# Designing a minibinder against a halobacterial UspA-like protein

A phenylalanine on one of the target's loops offered a broad aromatic face to the starting binder, beside a helix and a strand edge lined with aliphatic side chains. The target was a UspA-like universal stress protein from Halobacteria, possibly a single domain of it, and the binder had 77 residues.

Target sequence: MFTVLLPIDGNEEHGAAQADAVAVLPNAVETVEVTLLYVFDDEDRAEVTAPKQINGGRAAHNRLMDAGVSVEEMSRVGDPAAEILAAAAEVDADYIVLGGRKRSPLGSLLFGSVSQAVILDADRPVTITGGKAERQSG

Starting binder: MSEEELKRYKKILKKIVKELNKKYKKKYTVFTHLGKPWLQREGSSTYYIFNKSKKDKEKDIEDYYKGKDILKFIFKQ

Modelled complex:
């Protein structure tokens, strides 16, 4: 079983791209478990809001469920990068899938401070993908 | 990762990726960024970033990339 940590944010486009990156993995339905993670800045919100209720989480959850991929939800509270890394260790993730990649005019990679911190400090493979999957079949 | 380690990891990854590109008729490229080896399919908006294995011998690095790592998953998608 291949465990994927999928930290989402409030952007539906990011969550959709993250979910699509997982759904294209071979035999994802049979071989992949997704932990859908949202890091709250407030304990009270975390107690009453599920990750799938956050815009990016909703988009990701719906796409993964439509694809038949196994999804579990996880909420944490604190510094996003630190909590993402801690959650990855907690679930023994094989893979972290980040969204929110942006493109500069020179084609170089741009991403937020949270994603960069995760990439720099991760001890397991990381994927980062953009909003629209510039990769299209048409 | 040190510059020397990064060069070793990149070289081994490039060798494996070259074989997988041929086997699966894909166009993935290997590069380095933020002190880590990265993998991208030509034209893709998705990047895969790899890390250091627990053991650094060439065989251990190859096993890291070929084993339970997502490399097989990436190429079979």
């Amino acid at each position: 079983m291949f465990t994927v940590l999928l930290p989402i944010d409030g952007n539906e486009e990011h969550g959709a791209a993250q979910a699509d990156a997982v759904a294209v993995l071979p035999n994802a339905v049979e071989t992949v478990e997704v932990t859908l993670l949202y890091v709250f800045d407030d304990e009270d919100r975390a107690e009453v809001t599920a990750p799938k209720q956050i815009n990016g989480g909703r988009a990701a959850h719906n796409r993964l469920m439509d694809a038949g991929v196994s999804v579990e939800e996880m909420s944490r509270v604190g510094d996003p990068a630190a909590e993402i890394l801690a959650a990855a260790a907690e679930v023994d993730a094989d893979y972290i899938v980040l969204g929110g990649r942006k493109r500069s005019p020179l084609g170089s990679l741009l991403f937020g401070s949270v994603s960069q911190a995760v990439i720099l400090d991760a001890d397991r493979p990381v994927t980062i993908t953009g909003g629209k999957a510039e990769r299209q079949s048409g | 990762m040190s510059e020397e380690e990064l060069k070793r990891y990149k070289k081994i990854l490039k060798k494996i990726v070259k074989e997988l590109n041929k086997k699966y008729k894909k166009k993935y490229t290997v590069f380095t960024h933020l002190g880590k080896p990265w993998l991208q399919r030509e034209g893709s908006s998705t990047y895969y970033i790899f890390n250091k294995s627990k053991k650094d011998k060439e065989k251990d690095i190859e096993d890291y990339y070929k084993g339970k790592d997502i490399l097989k998953f990436i190429f079979k998608q």

All structures and effects on binding here are presumably reasonable guesses from a prediction, and none was measured. Every replacement was made in the binder, and each design was compared with its parent sequence, the best one up to that point.

## Design 1

The replacements were L to E at position 34, R to H at 41 and F to K at 73. L34 had packed on target F111, R41 had grazed target R135, and F73 had covered target F2, L25 and P26.

The set was predicted to be very harmful, and no reliable complex emerged. Putting charges against two hydrophobic patches was a plausible cause.

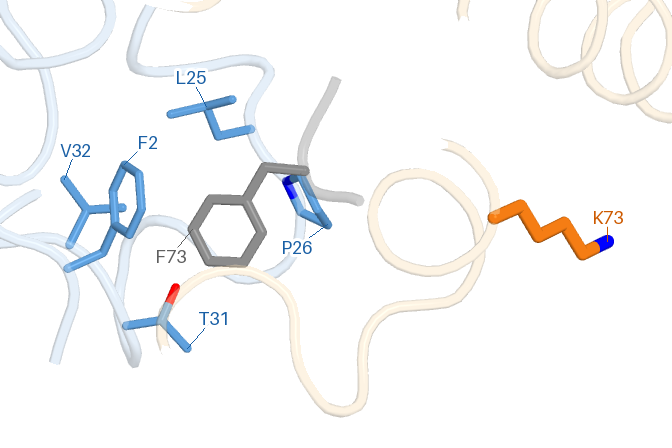
F to K at 73, overlaid on the parent's pose near target F2, L25 and P26, with the old side chain gray, the new one orange and target residues blue. Each close-up shows one of several predicted models, with close polar atoms joined by dashes; a bond that most other predictions lack is treated as absent in the text.

## Design 2

This design had N to M at position 51, D to E at 69 and K to R at 76. Loop residue N51 had touched target D123 and R124, hydrogen bonding to the latter's backbone. D69 had no lasting contact, and K76 had rested on target P26.

It came out far ahead in the prediction and became the parent sequence. M51 lay along target A122, D123 and R124, E69 brushed target P26, and R76 made no stable contact. Binder L34 also gained target Q116 and I119. Better nonpolar packing may have outweighed the lost hydrogen bonds, though this design alone could not single out a replacement.

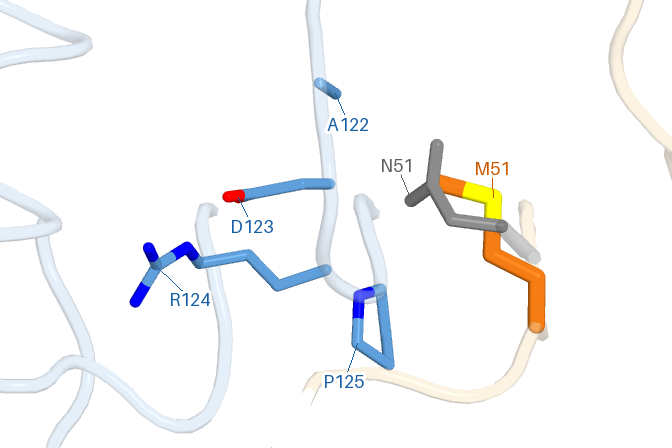
N to M at 51, beside target A122, D123 and R124.

## Design 3

F to K at position 31 came with L to F at 34 and I to Y at 70. The old residues had packed, respectively, on target L109, on target Q116, I119 and L120, and on target L25.

The design fell far behind in the prediction, without a dependable pose. A charge beside leucine, or bulky rings in aliphatic positions, could have been responsible.

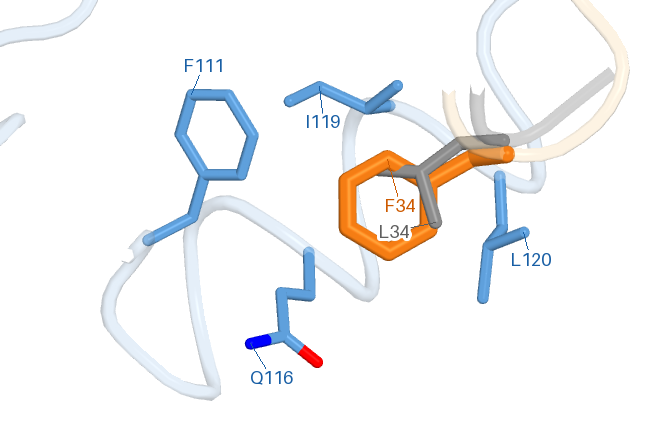
L to F at 34, with target F111, Q116, I119 and L120.

## Design 4

The only replacement was K to S at position 68, a loop site where lysine had just brushed target P125.

This was predicted to be helpful, and it joined the parent sequence for the following designs. Serine made no consistent target contact, so the contacts did not explain the gain.

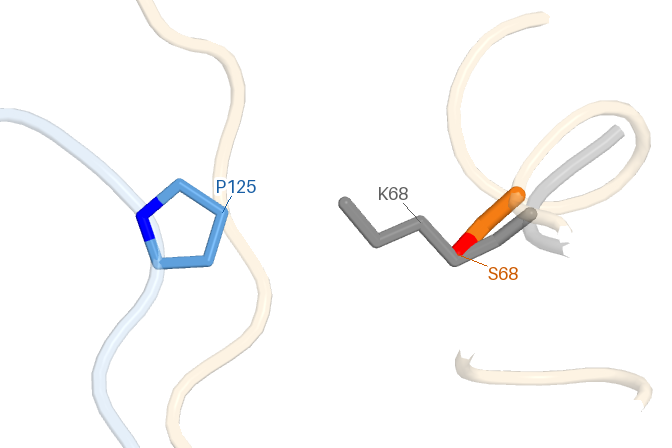
K to S at 68, near target P125.

## Design 5

M to N at position 51 restored the starting residue. Methionine had packed on target D123 and R124.

The reversal was predicted to be very harmful. N51 hydrogen bonded to the backbone of target I119, A122 and R124, but binder L34 lost target I119 and L120. The new bonds apparently did not repay the lost packing, which suggested that methionine had contributed to Design 2.

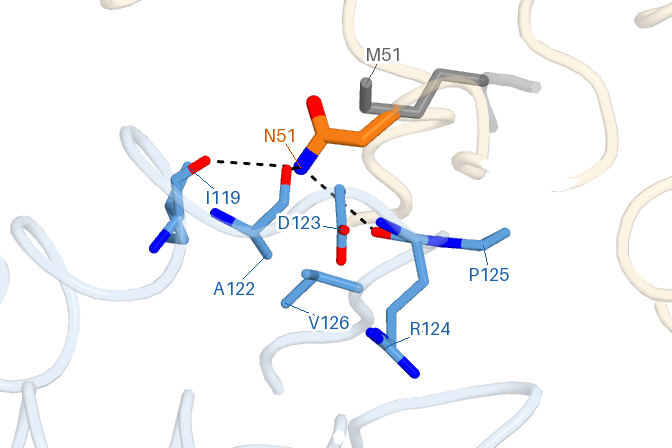
M to N at 51, with target I119, A122 and R124.

## Design 6

The replacements were S to M at position 45, Y to V at 48 and Y to F at 64. S45 had shared a backbone hydrogen bond with target G130, Y48 had packed on target T127, and Y64 had skimmed target P125.

Together they came out far behind in the prediction, and the binder's placement became uncertain. Losing the ring at 48, on the strand paired with the target, was one possible cause.

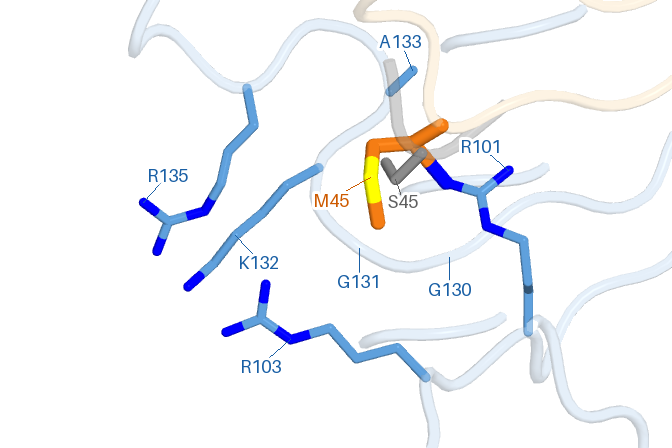
S to M at 45, near target R101, G130 and G131.

## Design 7

This design combined W to R at position 38, Y to H at 47 and K to H at 54. W38 had covered target F111, I119 and I128. Y47 had packed on target L109 and I128, pairing backbones with the latter, and K54 had formed a salt bridge with target D92.

The combination was predicted to be severely harmful and gave no trustworthy pose. More polar side chains probably suited this hydrophobic surface poorly, and mostly neutral histidine was a weak substitute in a salt bridge.

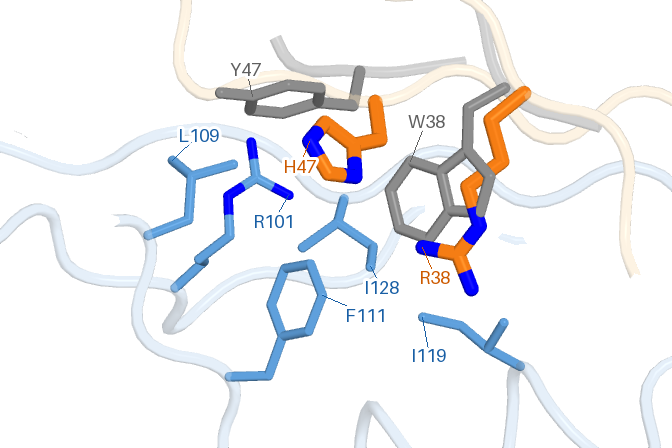
Y to H at 47 and W to R at 38, with target L109, F111, I119 and I128.

## Design 8

Y to I at position 48 replaced the strand residue lying on target T127.

This alone put the design far behind in the prediction, with no reliable docking. Isoleucine is hydrophobic and favors strands, so tyrosine's flat ring or hydroxyl probably mattered, either at the interface or within the binder's fold.

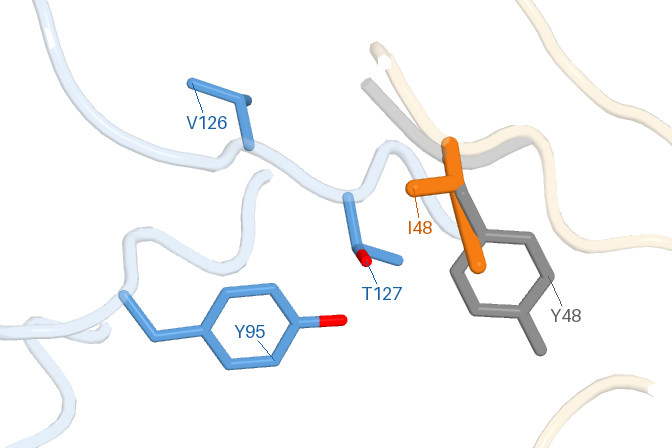
Y to I at 48, beside target Y95, V126 and T127.

## Design 9

S to V at position 45 accompanied Y to F at 47 and I to A at 70. S45 and Y47 had bonded to the backbone of target G130 and I128, respectively, with Y47 also touching target L109. Helix residue I70 had packed on target F2, L25 and Y95.

The trio was predicted to be very harmful, leaving the complex poorly defined. Alanine may have left a gap at 70, but the other replacements could not be cleared.

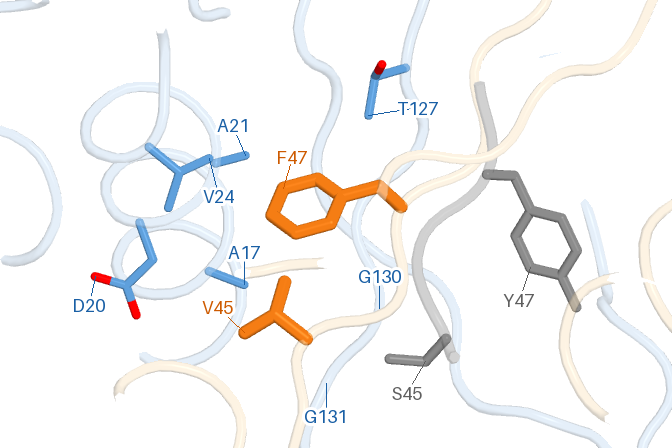
Y to F at 47 and S to V at 45, near target T127, G130 and G131.

## Design 10

M to V at position 51 exchanged the side chain resting on target D123 and R124.

Valine came out far behind in the prediction. It touched only target D123, and binder F50 lost target Y95. A short, branched side chain apparently lacked the necessary reach.

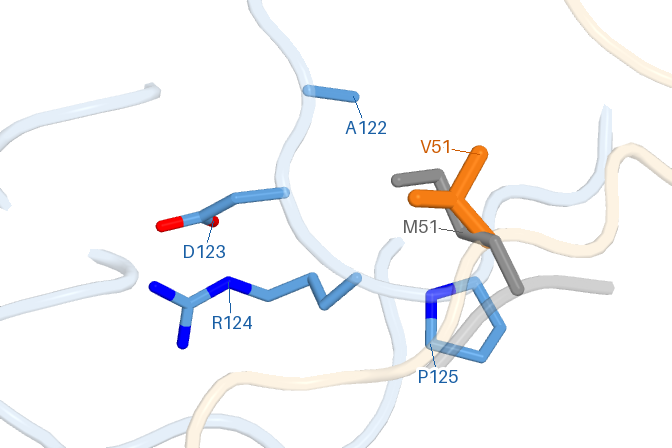
M to V at 51, with target D123 and R124.

## Design 11

The replacements were I to A at position 49, K to R at 55 and F to V at 73. I49 had packed on target I119, V126 and I128, K55 had formed salt bridges with target D92 and D94, and F73 had touched target V24 and P26.

The design was predicted to be very harmful to binding. A49 kept only its backbone bond to target V126, V73 shifted to target L25, and R55 preserved the salt bridges. The two smaller hydrophobic residues were therefore the likelier causes.

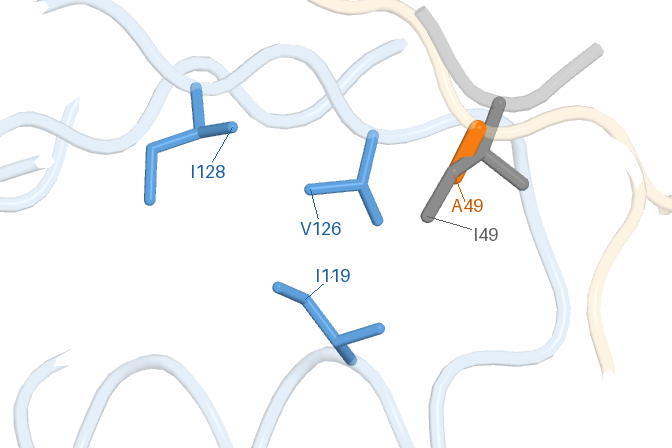
I to A at 49, facing target I119, V126 and I128.

## Design 12

This design had S to P at position 45, Y to F at 47 and Y to N at 48. The old residues had met target G130, target L109 and I128, and target T127, respectively.

It landed far behind in the prediction and had no convincing pose. Proline lacks a backbone NH and may have disturbed the pairing, while the loss of Y48 had already proved costly alone.

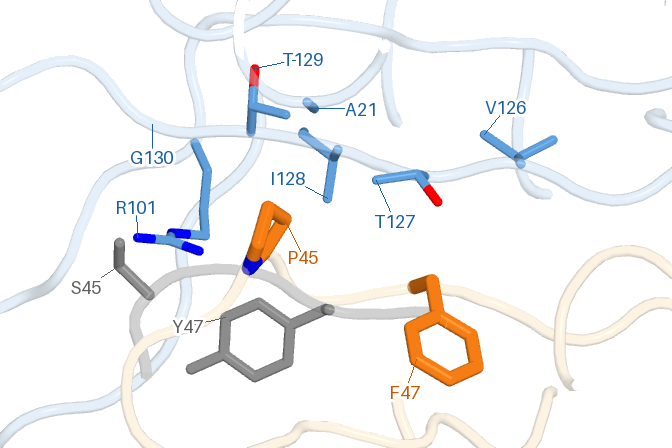
Y to F at 47 and S to P at 45, along target T127 to G130.

## Design 13

M to F at position 51 came with K to A at 54 and F to Y at 73. M51 had touched target D123 and R124, K54 had paired with target D92, and F73 had packed on target V24 and P26.

The prediction placed this design far behind. F51 reached target A122, D123 and R124, and Y73 covered target F2, L25 and P26. However, A54 made no salt bridge, and binder K55 lost its hydrogen bond to the target D92 backbone. Weaker ties to the acidic loop may have outweighed the aromatic contacts.

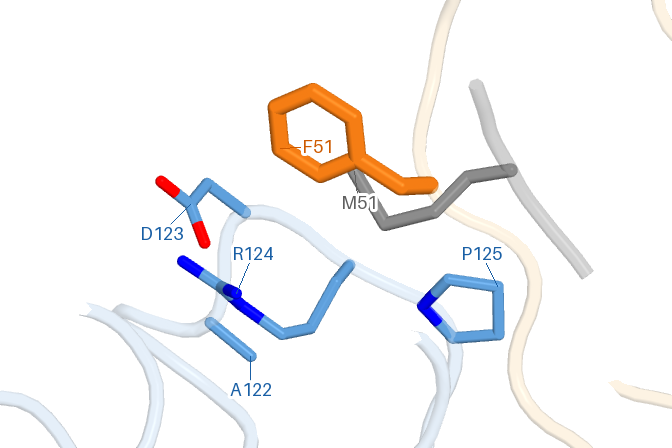
M to F at 51, against target A122, D123 and R124.

## Design 14

I to K at position 49 changed the strand residue packed among target I119, V126 and I128.

Lysine was predicted to be very harmful, and no credible complex formed. Burying a charge among three aliphatic side chains was the likely problem.

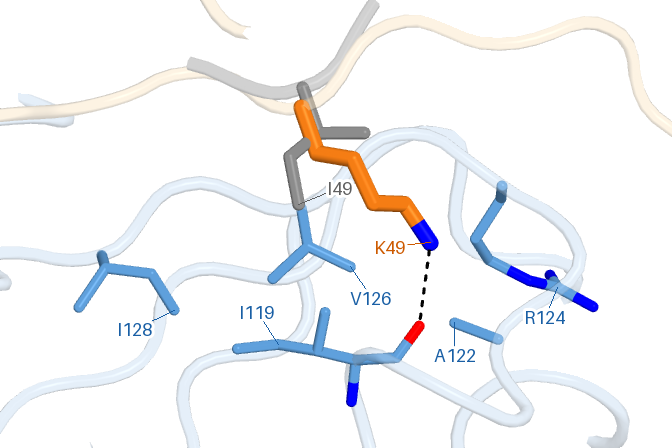
I to K at 49, near target I119, V126 and I128.

## Design 15

The replacements were L to M at position 34, S to N at 45 and K to N at 54. L34 had packed on target F111, Q116, I119 and L120, S45 had bonded to target G130, and K54 had paired with target D92.

This set came out far behind in the prediction. M34 kept the same partners, but N45 bonded to target R101 instead and N54 to target D123. Losing the backbone pairing or the salt bridge may have been the cost.

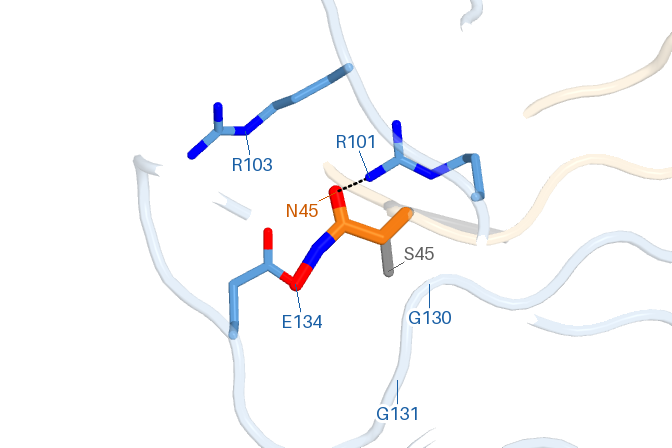
S to N at 45, near target R101 and G130.

## Design 16

F to W at position 73 enlarged the helix residue lying on target V24 and P26.

Tryptophan was predicted to be strongly harmful. It touched target A21, L25, P26 and Y95, while binder L34 lost target Q116 and binder K36 lost target I119 and A122. The larger ring may have nudged the binder out of place.

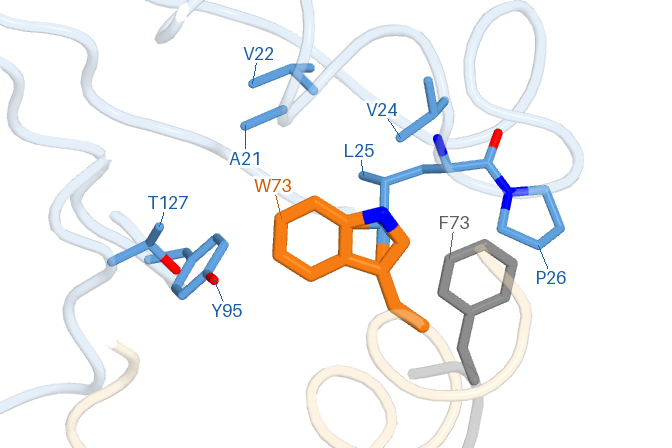
W in place of F at 73, with target A21, L25, P26 and Y95.

## Design 17

I to V at position 49 removed one carbon from the side chain touching target I119, V126 and I128.

The design came out far behind in the prediction. V49 kept its packing and backbone bond with target V126 but no longer reached target I119 or I128. As with alanine, the pocket was probably underfilled.

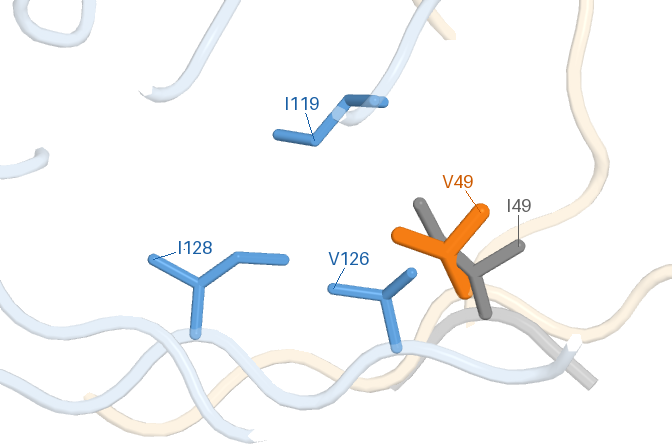
I to V at 49, with target I119, V126 and I128.

## What this target wants from a binder

Design 4 was the best overall, far ahead of the start in the prediction and with a confidently modelled interface. It carried N to M at 51, K to S at 68, D to E at 69 and K to R at 76.

Final binder: MSEEELKRYKKILKKIVKELNKKYKKKYTVFTHLGKPWLQREGSSTYYIFMKSKKDKEKDIEDYYKGSEILKFIFRQ

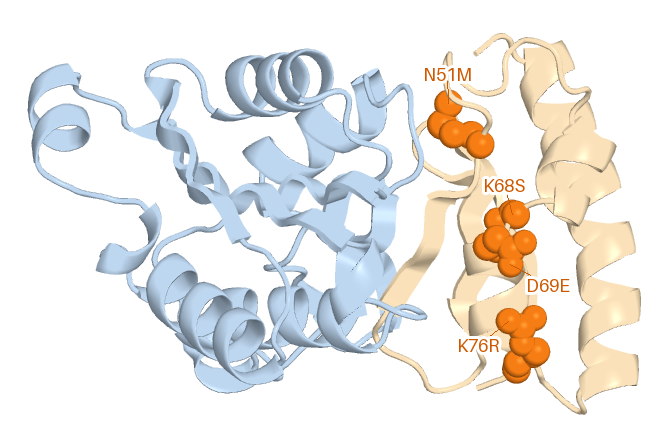
The final complex, with the target pale blue, the binder pale orange and the side chains that differ from the start as orange spheres.

The predictions favored a binder strand paired with the target's backbone at V126 and I128, followed through to G130. Single replacements supported isoleucine at binder position 49 to fill the aliphatic pocket, tyrosine at 48 over target T127, and long, flexible methionine at 51 along target D123 and R124. They also preferred phenylalanine to tryptophan at 73, and serine to lysine at 68.

Other positions were changed only in groups, so their roles were less certain. Binder F31, L34, W38 and Y47 covered the hydrophobic surface around target L109, F111 and I119, and binder I70 met target F2, L25 and Y95. Binder K54 and K55 supplied positive charge to the acidic loop at target D92 and D94.

The predictions argued against burying charge, shortening the side chains at 48, 49 or 51, and trading close packing for extra hydrogen bonds or bulk.